Q: What is the target, and where does the binder sit?

A: The target is Gar1, an H/ACA RNA-protein complex protein from Thermoprotei. The binder, a nanobody, is modelled against a patch of its strands and the adjoining loops. All structures and binding outcomes here come from prediction, not measurement.

Q: The target sequence is: MRRLGKVIRAKGRKIIVKATFAPRINQIVYGYDLNPIGRIADVFGPVNSPYVSVLLNVNVNGTKYLGRYLFIKPGFRHRR

The starting nanobody is: QVQLVESGGGLVQPGGRLRLSCAASGFTFSIRPIQWYRQSPGTERELVAAIMIADGFTDYGDSVKGRFTISRDNAKTTVYLEMNSLKPEDTATYYCSASASYKDYWGRGTQVTVSS

Modelled complex:
């Protein structure tokens, strides 16, 4: 698992992560418990420290992840 | 077609105040994150503030926290940057930016000069 960044905001079905790199849209996001919790919905801000919006899976409580690190899987490269 | 038009820049003395405006058109205003950046000659562009219009998320660069406030007026499709306690170090061209998955959109910039 690659560490994406720390959760800085949770509201409704969206959480915001302050990341150290720009992930791809729709990558699966994993919690500190290694369960899938949602997918990358948007990436914005500075290239080397972006804000990353995650759309949570149904029934996931986003406030559980406040201040915690989230993760993505390495290994699948973008294909043309 | 996306357009971002900044206004409200000018010359002010240290300790002064300004309000910048970013009028947005050509996209659904409530969906796209909007950001303010600034750049002085010879430096890299620096994030000043960000807002996600739909949920009201805001964040600020460390050098402006507590002095600057980003806000929105959905009826006017406009994002504001309220700048208080201005310092000479705040002198820069200020740019409004809208982020999308494939492309960032930029305004032409507005000059802010803080000098006695």
């Amino acid at each position: 698992m690659r560490r994406l960044g720390k959760v800085i905001r949770a509201k409704g079905r969206k959480i915001i992560v302050k990341a150290t790199f720009a992930p791809r849209i729709n990558q699966i996001v994993y919690g500190y418990d290694l369960n899938p919790i949602g997918r990358i919905a948007d990436v914005f801000g500075p290239v080397n420290s972006p804000y990353v919006s995650v759309l949570l899976n149904v029934n996931v409580n986003g406030t559980k992840y406040l201040g915690r690190y989230l993760f993505i899987k390495p290994g699948f490269r973008h294909r043309r | 077609q996306v357009q971002l038009v900044e206004s409200g820049g000018g010359l002010v003395q240290p300790g002064g105040r300004l309000r910048l405006s970013c009028a947005a058109s050509g996209f659904t205003f409530s969906i796209r994150p909007i950001q303010w950046y600034r750049q002085s000659p010879g430096t890299e562009r620096e994030l000043v503030a960000a807002i996600m219009i739909a949920d009201g998320f805001t964040d600020y660069g460390d050098s402006v926290k507590g002095r600057f406030t980003i806000s929105r007026d959905n009826a006017k499709t406009t994002v504001y940057l309220e700048m208080n306690s201005l310092k000479p170090e705040d002198t820069a061209t200020y740019y409004c930016s809208a982020s999308a998955s494939y492309k960032d959109y930029w305004g032409r910039g507005t000059q802010v000069t803080v000098s006695s």

What holds them together?

A: With each chain numbered sequentially, without an antibody scheme, binder Phe57 in CDR2 lies against target Ile8, Arg9, Ile16, Phe44 and Tyr51. Binder Asp55 forms a salt bridge with target Arg9, and binder Asp59 hydrogen-bonds to target Tyr51. Each mutant carries replacements in the parent, the best binder so far, and is compared with it.

Q: Is phenylalanine 57 to tyrosine predicted to improve on the parent?

A: No, it is a step backward. Phe57 rests on a largely nonpolar patch, where an added hydroxyl may be hard to accommodate. That is an inference, since the mutant has no reliable pose.

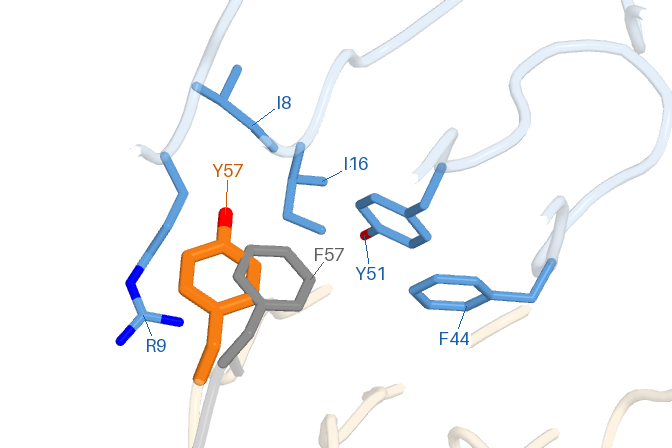
Phenylalanine 57 (gray, old) to tyrosine (orange, new), overlaid on the parent's pose with target Ile8, Arg9, Ile16, Phe44 and Tyr51 (blue). Throughout, dashed lines are the polar contacts of just the one model drawn; the text follows the consensus of the predictions, so the two can differ.

Q: Is threonine 28 to isoleucine, with proline 33 to serine, favourable or unfavourable for binding?

A: Unfavourable, as predicted for the pair. In the parent's CDR1, Thr28 makes no lasting contact, while Pro33 leans on target Phe44. Polar serine may suit that ring poorly, but the mutant cannot be placed confidently, and neither replacement is isolated.

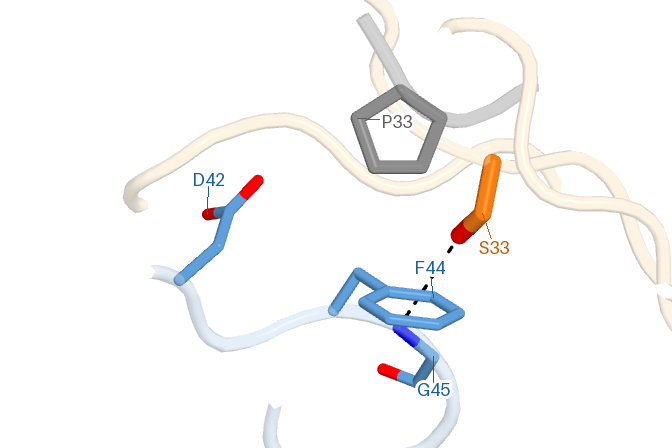
Proline 33 to serine, with target Asp42, Phe44 and Gly45.

Q: Does phenylalanine 57 to alanine, with serine 99 to lysine, sacrifice binding strength?

A: Yes, predicted strength falls. Alanine removes the ring covering the nonpolar patch, and lysine puts a long, charged chain where CDR3's Ser99 only grazes target Phe44. Either could hurt, and no dependable pose emerges.

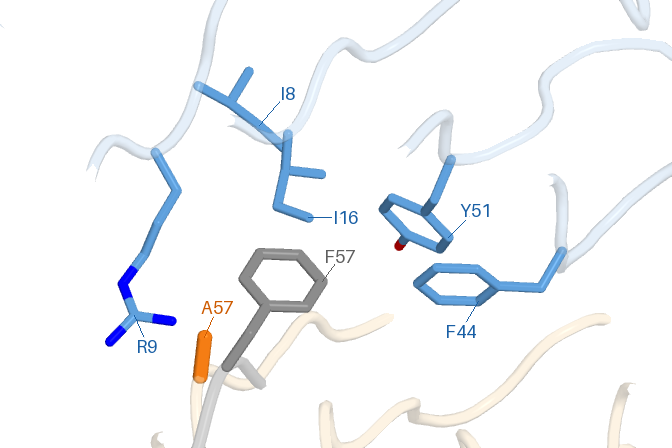
Phenylalanine 57 to alanine, overlaid on the parent's pose with target Ile8, Arg9, Ile16, Phe44 and Tyr51.

Q: Can I order methionine 52 to leucine, with phenylalanine 57 to leucine, without worrying about losing binding?

A: No, binding is expected to drop. Both original residues touch target Phe44. Leucine keeps them hydrophobic, so shape may matter too, though the mutant's placement is uncertain.

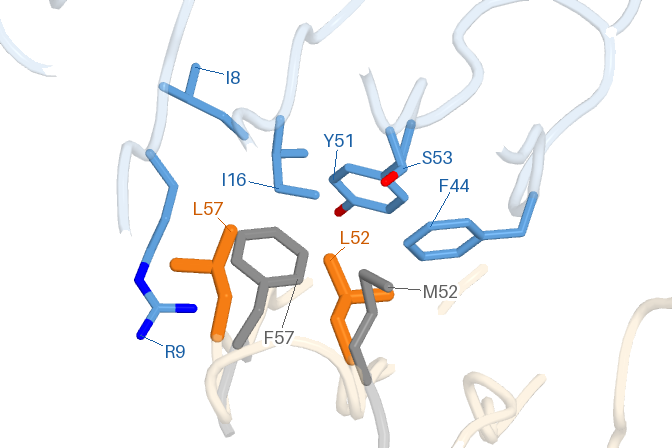
Methionine 52 and phenylalanine 57 to leucine, overlaid on the parent's pose near target Ile16, Phe44 and Tyr51.

Q: What's the binding verdict on proline 33 to valine?

A: Favourable: stronger predicted binding, so this becomes the parent. Valine keeps the contact with target Phe44 and adds target Tyr51, plausibly because its nonpolar branches suit both rings. The pose also shifts: binder Arg32, Tyr37 and Met52 now meet target Phe44, Pro46 and Tyr51, respectively. Binder Gln35 loses its hydrogen bond to the target's Gly45 backbone, and binder Leu47 leaves target Pro46 and Tyr51.

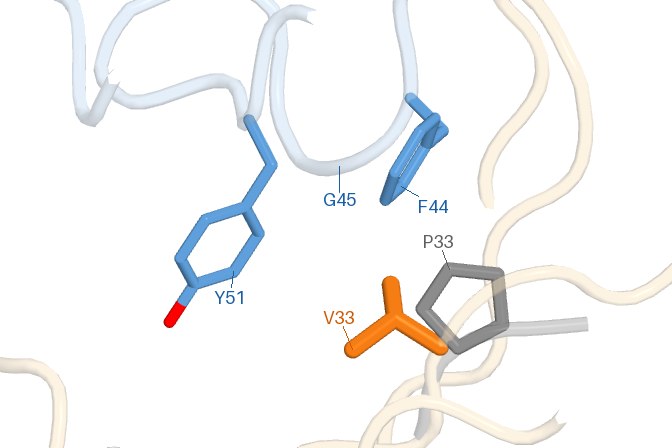
Proline 33 to valine, with the old binder overlaid on the new pose beside target Phe44, Gly45 and Tyr51.

Q: Suppose phenylalanine 57 to tyrosine were present in this parent. Would it be a poorer binder?

A: Yes, a much poorer one by prediction. Phe57 now lies against only target Ile8 and Arg9, yet tyrosine again yields no trustworthy pose. The hydroxyl seems unwelcome in either arrangement.

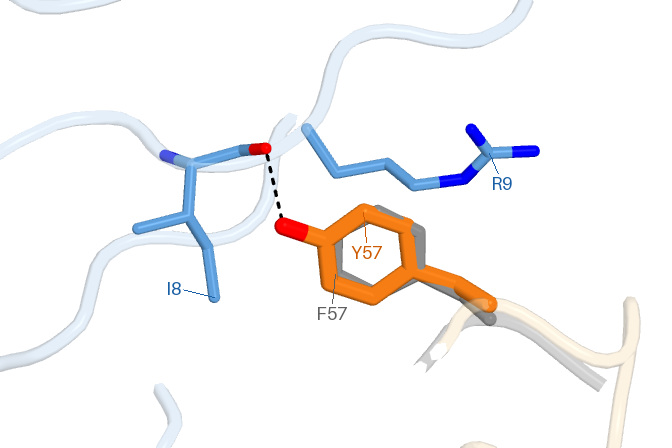
Phenylalanine 57 to tyrosine, with target Ile8 and Arg9.

Q: Is aspartate 104 to asparagine predicted to improve on the parent?

A: Yes, and it is carried forward. Asp104 in CDR3 merely skims target Gly45, Pro46 and Val47, whereas asparagine hydrogen-bonds to the Gly45 backbone. Its neutral amide can donate a hydrogen bond, which aspartate cannot, and probably suits this uncharged stretch better.

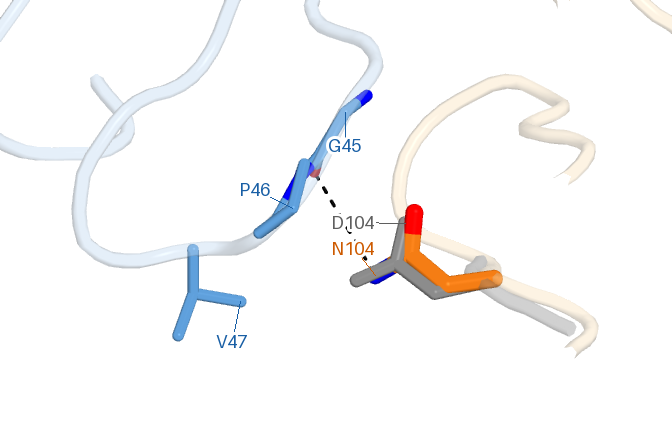
Aspartate 104 to asparagine, with target Gly45, Pro46 and Val47.

Q: State whether alanine 100 to leucine is favourable or unfavourable for binding.

A: Unfavourable in the model. Ala100 in CDR3 hardly reaches target Val43 and Phe44. Leucine adds only a glancing touch on target Gly45, while binder Ala50 loses target Tyr51. It may disturb the fit without adding useful packing.

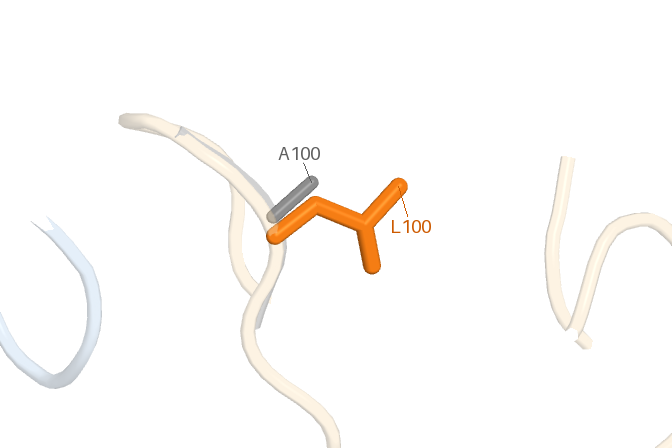
Alanine 100 to leucine, with no target residue close enough to draw.

Q: Does aspartate 55 to threonine, with phenylalanine 57 to leucine, sacrifice binding strength?

A: Yes, the predicted loss is large. Threonine lacks the charge for Asp55's salt bridge to target Arg9, and leucine lacks the flat ring that meets target Ile8 and Arg9. The pose is unresolved, and the blame cannot be divided.

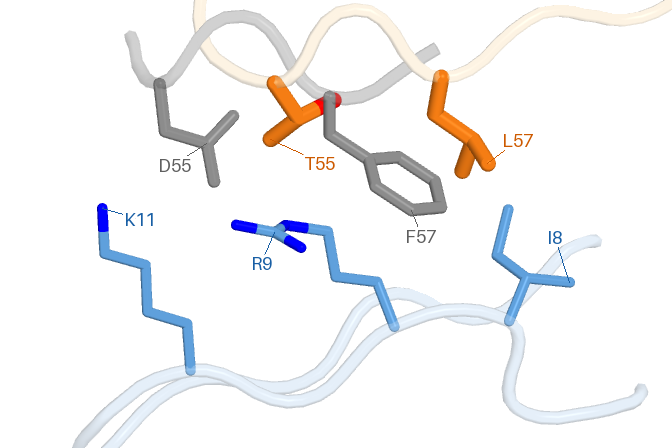
Aspartate 55 to threonine and phenylalanine 57 to leucine, with target Ile8, Arg9 and Lys11.

Q: Can I order tyrosine 102 to tryptophan without risking binding?

A: No, predicted binding drops sharply. Tyr102 in CDR3 hydrogen-bonds to the backbone of target Pro23 and Ile25, nestles against target Ile25 and Val43, and pairs backbone to backbone with Val43. Tryptophan holds no steady contact. It lacks the hydroxyl and is probably too bulky here.

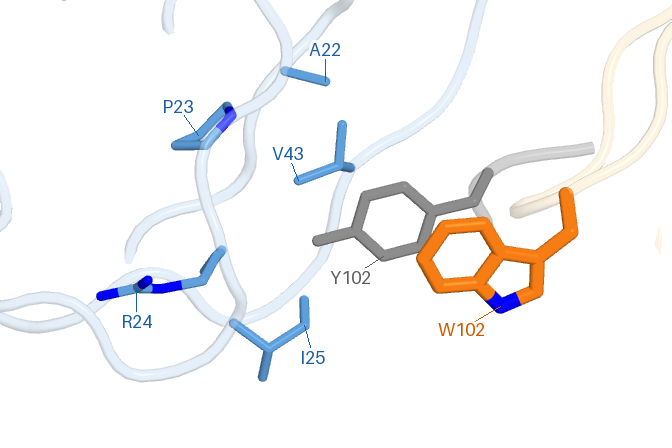
Tyrosine 102 to tryptophan, with target Ala22, Pro23, Arg24, Ile25 and Val43.

Q: What's the verdict on phenylalanine 57 to tryptophan, with asparagine 104 to aspartate?

A: Unfavourable: much weaker modelled binding. Tryptophan still meets target Ile8 and Arg9, but aspartate gives up the hydrogen bond to target Gly45. Undoing that earlier gain probably contributes, while tryptophan's share is unknown.

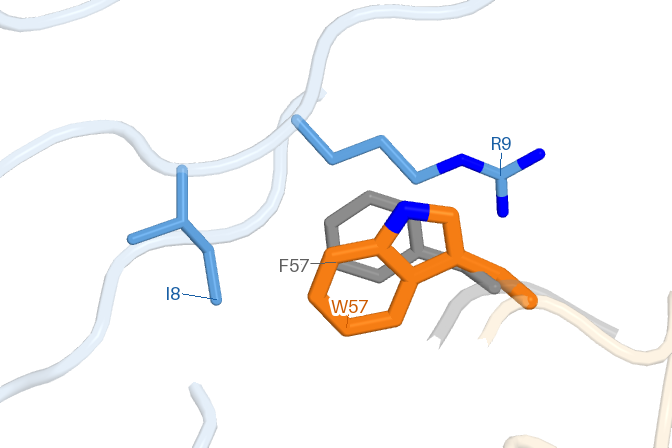
Phenylalanine 57 to tryptophan, with target Ile8 and Arg9.

Q: Suppose aspartate 55 to glutamate were present. Would the binder be poorer?

A: Yes, far poorer in the prediction. Glutamate keeps the charge but touches target Arg9 without the salt bridge. Binder Phe57 also leaves Arg9, and binder Tyr102 and Asn104 lose their hydrogen bonds to target Ile25 and Gly45. Despite new packing around target Gly45 and Pro46, the longer chain seems to unsettle this parent's interface.

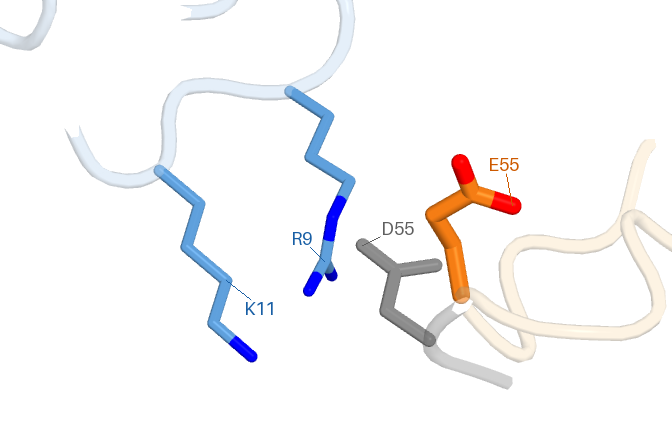
Aspartate 55 to glutamate, with target Arg9 and Lys11.

Q: Is aspartate 55 to glutamate, with alanine 100 to tryptophan, predicted to be an improvement?

A: No, it is roughly equal, and the parent stays. Glu55 lies against target Arg9 and Ile16 without the salt bridge. Binder Val33 and Gln35 gain packing, while losses include binder Arg32's salt bridge to target Asp42. Tryptophan apparently offsets glutamate's cost, but like alanine it only brushes target Val43 and Phe44, so the contacts do not explain how.

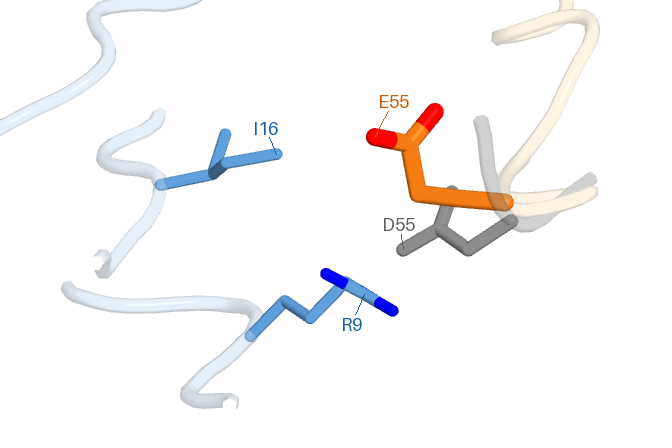
Aspartate 55 to glutamate, with the old binder overlaid on the new pose beside target Arg9 and Ile16.

Q: Is phenylalanine 57 to alanine, on its own, favourable or unfavourable?

A: Strongly unfavourable for predicted binding. Alanine still touches target Arg9 but no longer reaches Ile8. Binder Tyr37 loses target Pro46, and target Tyr51 loses packing from binder Ala50 and its hydrogen bond with binder Asp59. The ring may help seat the wider interface.

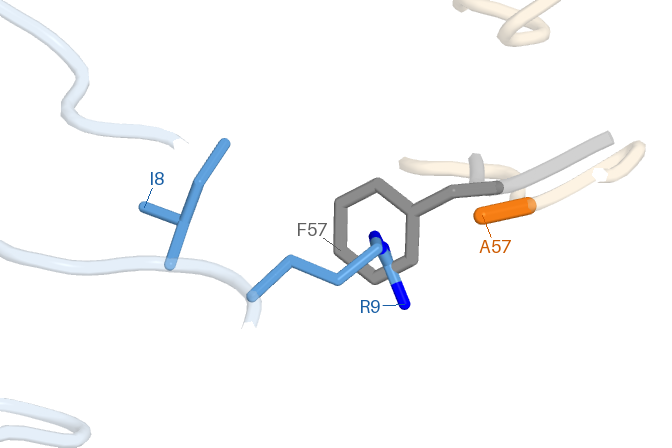
Phenylalanine 57 to alanine, with target Ile8 and Arg9.

Q: Does methionine 52 to phenylalanine, with serine 101 to threonine, sacrifice binding strength?

A: No, predicted strength improves greatly, and this mutant becomes the parent. Phe52 keeps methionine's contacts with target Phe44 and Tyr51 and extends to Ile16. Thr101 keeps serine's hydrogen bond to target Asp42 and also packs against it. The ring and the extra methyl may each fill space, but neither can be credited alone.

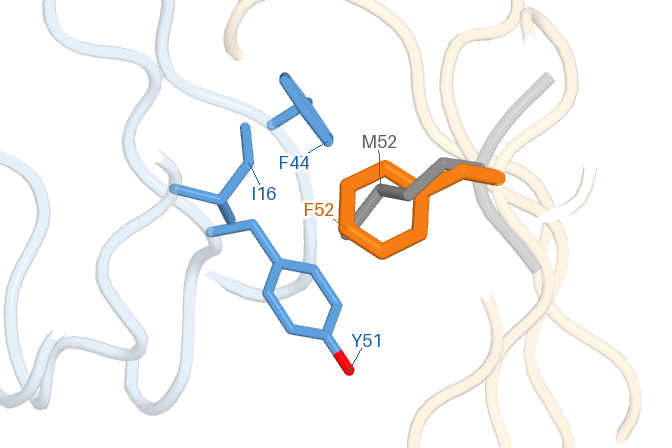
Methionine 52 to phenylalanine, with target Ile16, Phe44 and Tyr51.

Q: Can I order aspartate 59 to alanine without losing binding?

A: No, binding is expected to fall steeply. Asp59 in CDR2 forms a salt bridge with target Lys18, and both hydrogen-bonds to and rests on target Tyr51. Small, uncharged alanine keeps none of this. Binder Tyr37, Ala50 and Phe57 also lose contacts with target Ser49, Tyr51 and Ile8, respectively.

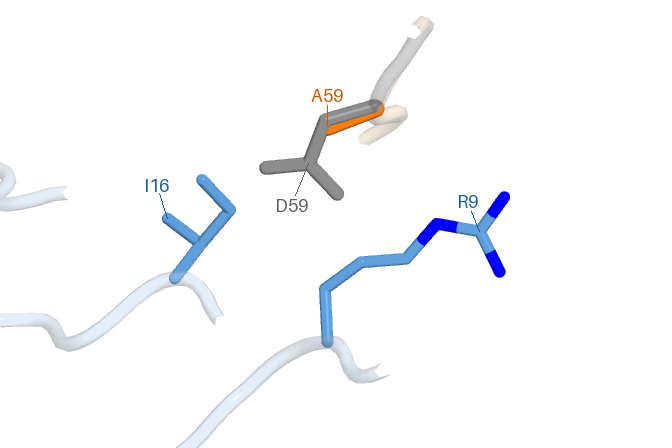
Aspartate 59 to alanine, with the old binder overlaid on the new pose beside target Arg9 and Ile16.

Q: Suppose serine 99 to glycine and tyrosine 102 to glycine were present. Would the binder be poorer?

A: Yes, it is predicted to be poorer. Ser99's packing against target Phe44 fades to a light touch, and Gly102 keeps only the backbone pairing with target Val43. Binder Asn104 trades its hydrogen bond to target Gly45 for contact with Pro46. The glycines may also loosen CDR3, though their separate effects are unknown.

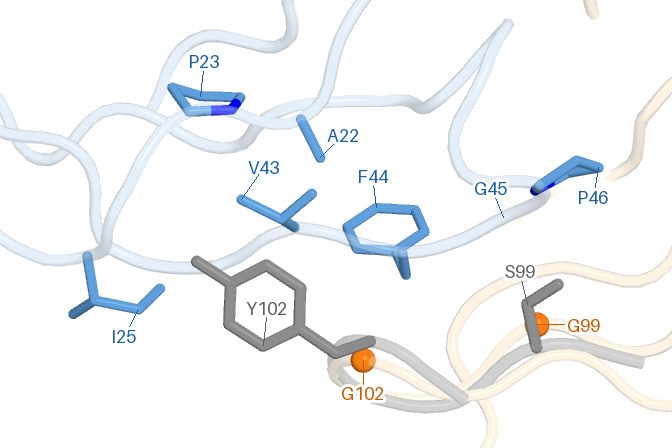
Serine 99 and tyrosine 102 to glycine, with target Pro23, Ile25, Val43, Phe44, Gly45 and Pro46.

Q: Which design is best overall?

A: The one carrying proline 33 to valine, methionine 52 to phenylalanine, serine 101 to threonine and aspartate 104 to asparagine. It is predicted to bind far better than the start, with a confidently modelled interface.

Its sequence is: QVQLVESGGGLVQPGGRLRLSCAASGFTFSIRVIQWYRQSPGTERELVAAIFIADGFTDYGDSVKGRFTISRDNAKTTVYLEMNSLKPEDTATYYCSASATYKNYWGRGTQVTVSS

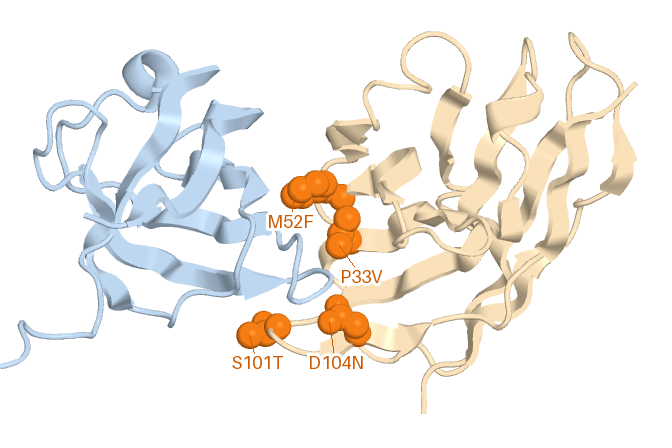
The whole final complex, with Gar1 pale blue, the nanobody pale orange and side chains that differ from the start as orange spheres.

Q: What does this target want from a binder?

A: The predictions favour nonpolar cover for target Phe44 and Tyr51, supplied by binder Val33 and Phe52, although Phe52's benefit is seen only together with Thr101. They favour phenylalanine at binder position 57, against target Ile8 and Arg9, and tyrosine at 102, where it combines packing with hydrogen bonds to the target's backbone.

Around that core they favour matched polar groups: binder Asp55 and Asp59 facing target Arg9 and Lys18, binder Arg32 and Thr101 facing target Asp42, and a neutral amide at 104 facing target Gly45.

In the binder, they argue against tyrosine or alanine at 57, alanine at 59, leucine at 100, tryptophan at 102 and glutamate alone at 55. Even replacements that keep charge or aromatic character can cost predicted binding at this site.